Side-chain replacements in a minibinder against a Truepera DinB-like protein

The site on this DinB-like domain-containing protein from Truepera posed an awkward chemical problem. It consisted mostly of proline-rich loops, which presented nonpolar rings and backbone carbonyls amid several acidic side chains and an arginine. A 90-residue helical minibinder had to accommodate this mixture of greasy and polar groups. All structures and outcomes described here were predicted by calculation, and none came from an assay.

Target sequence: MNLRDTTLRQTLEKLLRGEGAHVSLLGALEGLPPEWRTHRPPGLHSIWQLLEHVRIAQHDLLHYTVDPAWRSPEWPGGYWPENRSDLPESAWQAALEGYARDLEAFVALVRDPTCDLVAPLPHHPEHTPLRQVLLAADHTAYHAGQIVDLRRMLGDWPPKRRSRS

Starting binder sequence: DDDDDDDNNGQLRRLVEGMSYEERLEYFISVIRWYMRVINILIDKLEETKDKAEKERYKKLIKKLWKRMYKRMRIIMGEDIASAALKALQ

In the starting model, binder helices 2 and 3 lay across two stretches of the target, Asp67 to Arg71 and Asp112 to Glu126, while helix 1 reached target Pro125. Every replacement was in the binder, and each variant was compared with the parent, the best design up to that point.

1. Ser30 to Gly in helix 2 and Leu65 to Phe in helix 3 were together disfavored by the calculation. Position 30 only grazed target Asp116 with either residue, and Phe65 rested on target Pro122 and His123 as the leucine had. Elsewhere, hydrogen bonds to the target backbone appeared, while binder Leu42 left target Ala69. The larger ring thus found no new partner, and glycine may have destabilized its helix. Neither replacement was retained.

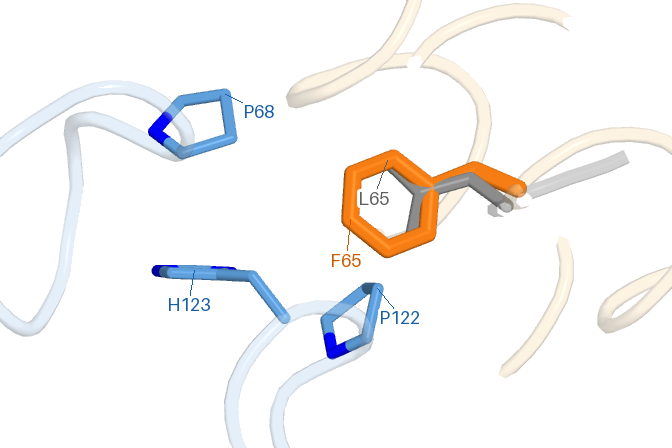
Leu65 to Phe beside target Pro68, Pro122 and His123, with the old side chain in gray, the new one in orange and target residues in blue. Each close-up shows one of several predicted models, with close polar atoms joined by dashes; some don't hold up in repeat predictions, and the text doesn't count them.

2. With Asn8 to Leu, Arg33 to Leu and Glu54 to Trp, one in each helix, the modelled interface deteriorated severely. The variant could not be placed on the target with confidence. In the parent, Asn8 had lain against target Pro125, Arg33 had brushed target Thr114, and Glu54 had formed a salt bridge with target Arg71. Tryptophan could not supply that charge pairing, but any of the three hydrophobic replacements might have contributed. The parent was kept.

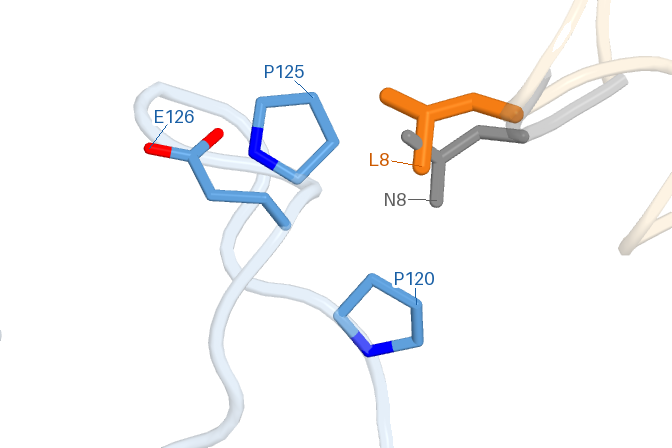
Asn8 to Leu near target Pro120, Pro125 and Glu126, with the variant superimposed on the parent's pose.

3. The calculation strongly disfavored Tyr35 to Phe combined with Leu42 to Ile, both in helix 2. Phe35 preserved the tyrosine's contact with target Pro122. Leu42 had spanned target Pro68 and Ala69, whereas Ile42 reached only the proline. Isoleucine branches closer to the backbone and may have fitted this loop less well, although so small a contact change hardly explained the size of the loss. The variant was discarded.

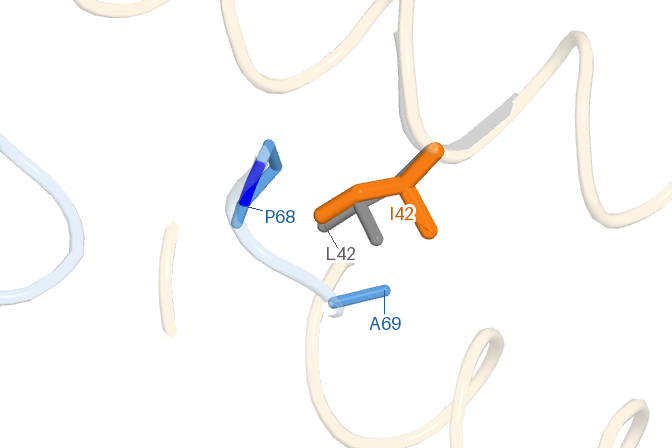
Leu42 to Ile next to target Pro68 and Ala69.

4. Ser30 to Arg, Arg33 to Leu and Arg37 to Leu, on successive turns of helix 2, were heavily disfavored as a set. No reliable binding geometry emerged. Ser30 and Arg33 had been at the fringe of the interface, near target Asp116 and Thr114, but Arg37 had formed a salt bridge with target Asp112. Putting leucine opposite that carboxylate was a plausible cause, as was Leu33, which this variant shared with variant 2. The parent stood.

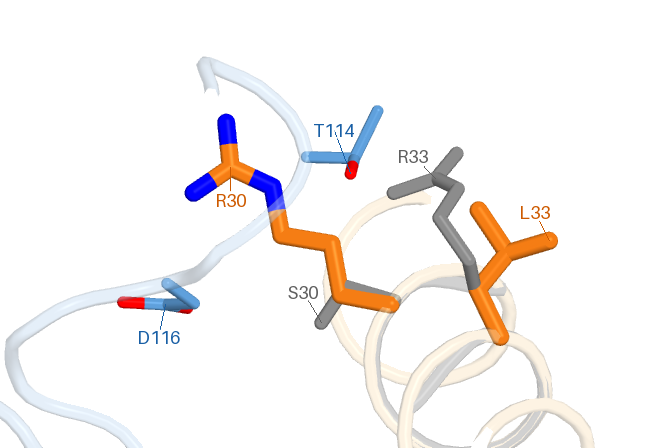
Ser30 to Arg and Arg33 to Leu near target Thr114 and Asp116, with the variant overlaid on the parent's pose.

5. Pairing Tyr35 to Thr with Leu42 to Ile in helix 2 made the modelled interface deteriorate sharply. Threonine still touched target Pro122, and Ile42 again held target Pro68 without Ala69. New contacts, from binder Tyr27 to target Ala119 and from binder Ser30 to target Asp116, did not compensate. The recurrence of Ile42 in two poor variants cast suspicion on it, though position 35 had changed both times. Nothing was carried forward.

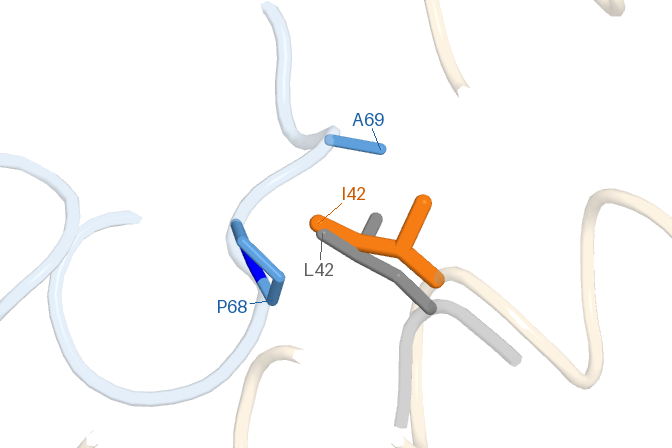
Leu42 to Ile alongside target Pro68 and Ala69.

6. Tyr35 to Trp in helix 2, made with Arg72 to Asp in helix 3, was strongly disfavored. The predicted placement of the binder became uncertain. Tyr35 had sat on target Pro122, where a bulkier indole might not have fitted. Arg72 had only skimmed target Pro125, but aspartate would have added negative charge near a loop that carried target Glu126. The effects could not be separated, and both replacements were dropped.

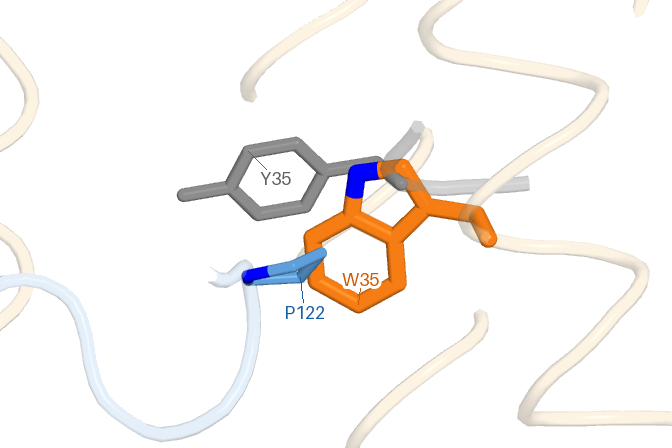
Tyr35 to Trp with target Pro122.

7. A large deterioration of the modelled interface followed Tyr35 to Val in helix 2 and Arg57 to Asp in helix 3. Again the calculation found no dependable pose. Arg57 had donated a hydrogen bond to the backbone of target Ala69 and had lain against target Arg71 despite their like charges. Aspartate offered a complementary charge, but lacked the reach and the hydrogen-bond donors of arginine. Valine also removed the ring that had covered target Pro122, so either loss could have mattered. The parent was unchanged.

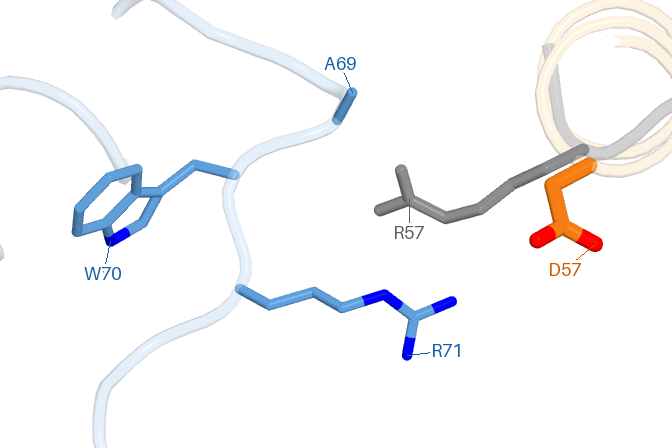
Arg57 to Asp beside target Ala69, Trp70 and Arg71.

8. Trp34 to Asn and Tyr35 to Phe, neighbors in helix 2, were jointly favored by the calculation. Trp34 had packed against target Cys115, Leu121 and Pro122, whereas the small, polar asparagine made only glancing contact with that loop. Phe35 stayed on Pro122, and binder Arg37 lost its salt bridge to target Asp112. The contacts did not explain the gain, although removing the indole might have relieved crowding. Phe35 was evidently acceptable in this setting, which pointed further toward Ile42 as the liability in variant 3. This variant became the parent.

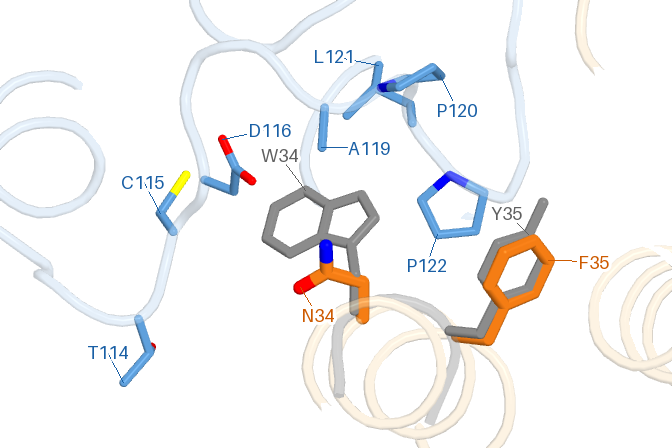
Trp34 to Asn and Tyr35 to Phe facing target Thr114, Cys115, Asp116 and Ala119 to Pro122.

9. After Asp5 to Glu in helix 1 and Arg68 to Ala in helix 3, the modelled interface deteriorated greatly. Neither new residue kept a stable contact with the target. Asp5 had been marginal, but binder Arg68 had hydrogen-bonded to the backbone of target Pro122 while lying against Pro125. Alanine could do neither, making this the likelier source of the loss. Contacts gained by binder Arg37 and Leu61 did not offset it, and the variant was set aside.

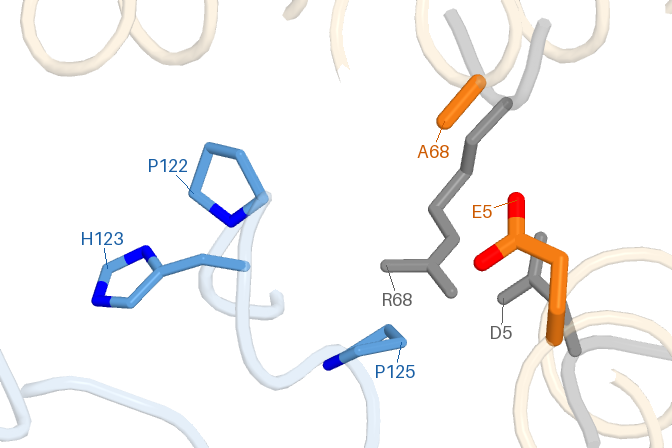
Arg68 to Ala and Asp5 to Glu near target Pro122, His123 and Pro125.

10. The modelled interface improved with Tyr27 to Lys in helix 2 and Leu61 to Met in helix 3. Tyr27 had made no persistent contact, whereas lysine formed a salt bridge with target Asp116. Leu61 had scarcely reached target Pro68 and Ala69, and the longer, more flexible methionine settled on Pro68. Either gain could have outweighed the accompanying loss of the salt bridge between binder Lys45 and target Asp67. Both replacements entered the parent.

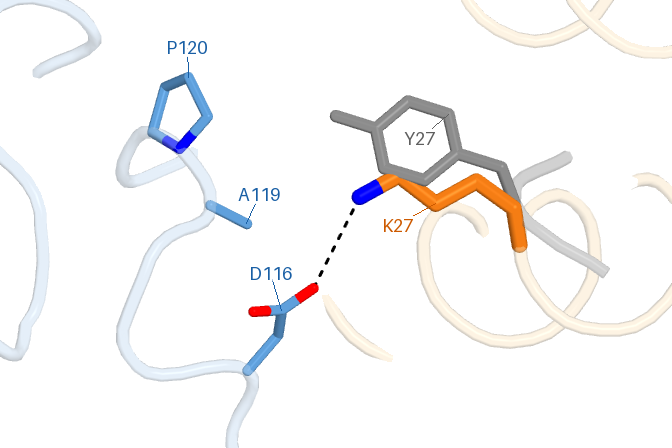
Tyr27 to Lys near target Asp116, Ala119 and Pro120.

11. Asn8 to Val in helix 1 and Ile43 to Arg in helix 2 left the modelled interface about as favorable as before. In this parent, Asn8 touched target Pro120 and hydrogen-bonded to the backbone of Pro125. Valine gave up that bond but packed against both rings, apparently an even exchange. Position 43 stayed clear of the target, and binder Lys45 regained target Asp67. The parent was retained.

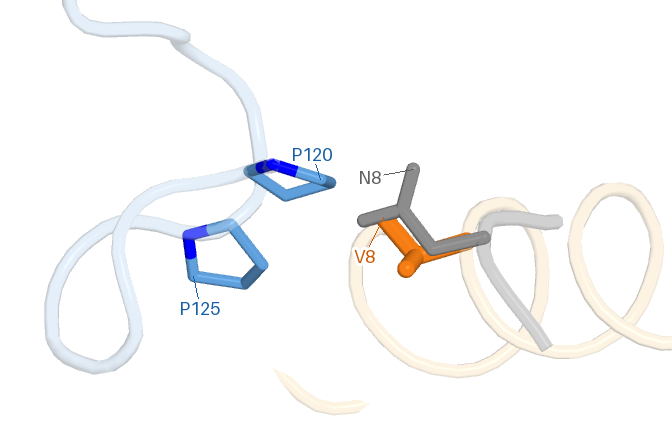
Asn8 to Val beside target Pro120 and Pro125.

12. Val38 to Tyr in helix 2, with Arg68 to Phe and Arg72 to Gln in helix 3, was disfavored by the calculation. Val38 had touched target Pro68 and Pro122, and tyrosine extended this to Val66, Leu121 and His123. However, binder Phe68 kept only the packing on target Pro125 and could not hydrogen-bond to the Pro122 backbone. Gln72 withdrew from the target, and the salt bridge from binder Lys27 disappeared. These losses may have masked any benefit from the tyrosine. The variant was not adopted.

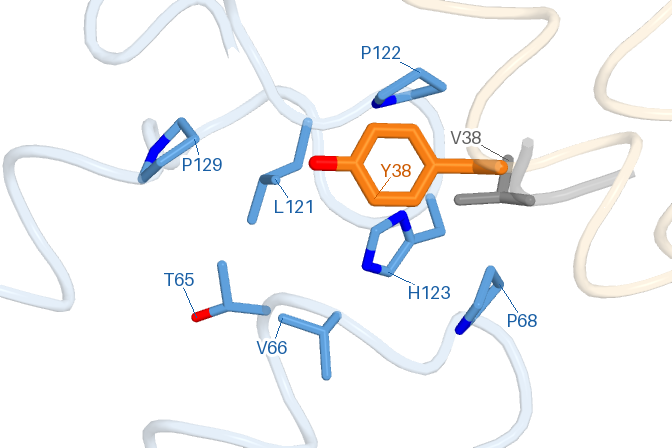
Val38 to Tyr among target Thr65, Val66, Pro68, Leu121, Pro122, His123 and Pro129.

13. The calculation favored the combination of Asn8 to Val in helix 1 with Val38 to Tyr and Ile41 to Val in helix 2. Tyr38 bridged the two target stretches as in variant 12, this time with binder Arg68 and Arg72 intact. Val8 covered target Pro120 and Pro125, and Val41 kept the isoleucine's contact with target Pro68. Binder Asn34 gained a hydrogen bond to the Pro120 backbone, and binder Arg37 recovered target Asp112, while binder Lys27 lost target Asp116. Since Val8 had appeared neutral in variant 11, the broad aromatic packing was the most plausible contributor, although it was never tested alone. All three replacements passed into the parent.

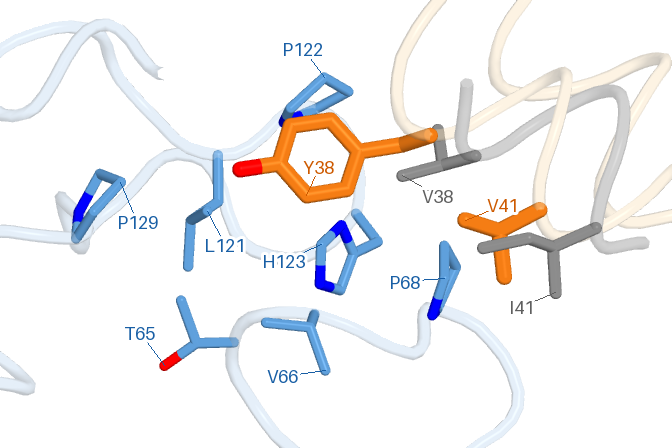
Val38 to Tyr and Ile41 to Val with target Thr65, Val66, Pro68, Leu121, Pro122, His123 and Pro129.

14. Arg57 to Gln, Met61 to Lys and Arg68 to Gln, all in helix 3, caused the modelled interface to deteriorate. Gln57 lost the arginine's hold on target Ala69 and Arg71, and Gln68 merely brushed target Pro122. Lys61 lay on Ala69, as methionine did in this parent. Glutamine can donate hydrogen bonds, but was probably too short to reach the carbonyls that the arginines had engaged. The parent remained in place.

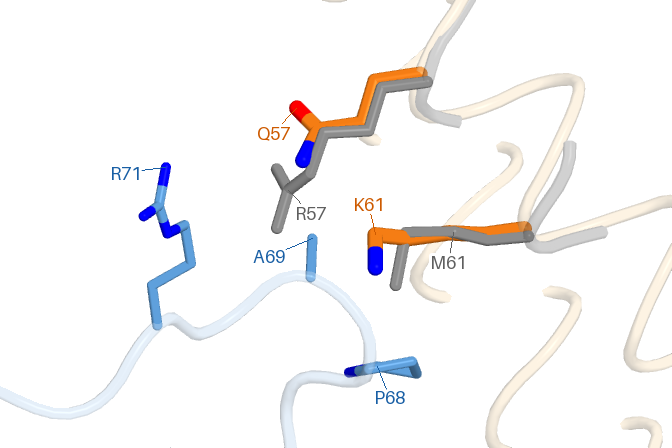
Met61 to Lys and Arg57 to Gln near target Pro68, Ala69 and Arg71.

15. Phe35 to Arg in helix 2 and Arg68 to Trp in helix 3 were strongly disfavored together. Arg35 stayed on target Pro122 and hydrogen-bonded to the Pro120 backbone, while binder Asn34 lost its own bond there. Trp68 packed against target Pro122 and Pro125 without the arginine's backbone hydrogen bond, and binder Leu65 parted from target His123. Extra packing at position 68 seemed a poor substitute for that bond, and a charge at position 35 may have been costly to bury. The variant was rejected.

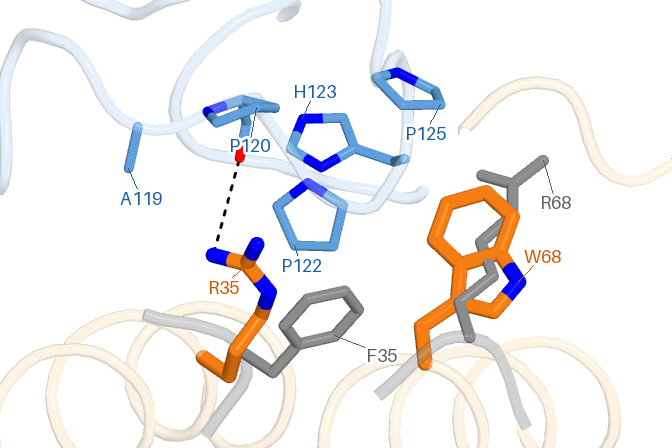
Arg68 to Trp and Phe35 to Arg around target Ala119, Pro120, Pro122, His123 and Pro125.

Variant 13 was the best design overall, with a confidently modelled interface that the calculation favored far above the starting one. It carried Asn8 to Val, Tyr27 to Lys, Trp34 to Asn, Tyr35 to Phe, Val38 to Tyr, Ile41 to Val and Leu61 to Met.

Final binder sequence: DDDDDDDVNGQLRRLVEGMSYEERLEKFISVIRNFMRYINVLIDKLEETKDKAEKERYKKMIKKLWKRMYKRMRIIMGEDIASAALKALQ

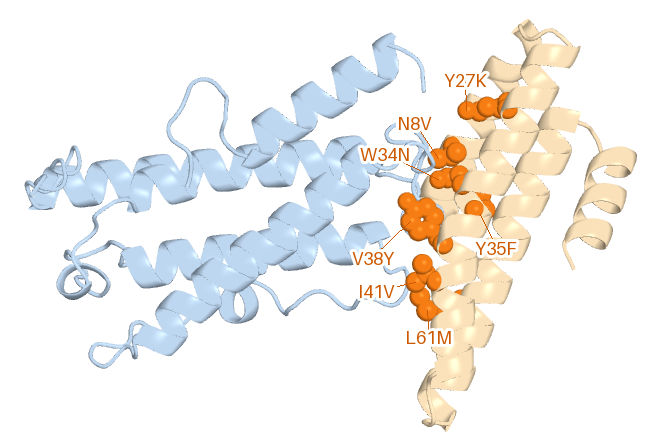
The final complex, with the target in pale blue, the binder in pale orange and side chains that differ from the start as orange spheres.

The predictions favored a binder that covered the target's prolines with nonpolar and aromatic side chains. Tyrosine at binder position 38 spanned target Pro68 and Pro122, supported by Phe35 and Leu65 on Pro122, by Val41 and Leu42 on Pro68, and by Tyr58 and Met61 on Ala69. Around this core, the favored design had long hydrogen-bond donors, binder Arg57 and Arg68, directed at the backbone of target Ala69 and Pro122, and a small polar residue at binder position 34 for the Pro120 backbone. Positive charges at binder positions 37 and 45 matched target Asp112 and Asp67, although individual salt bridges came and went even in favored variants.

The predictions argued against replacing binder Arg57 or Arg68, against isoleucine at position 42, and against exchanging charged residues at positions 33, 37 and 54 for hydrophobic ones. At position 35, variants with Thr, Val, Trp or Arg all fared poorly. Because every variant combined several replacements, these preferences remained inferences, best supported for Arg68, whose removal was disfavored each time.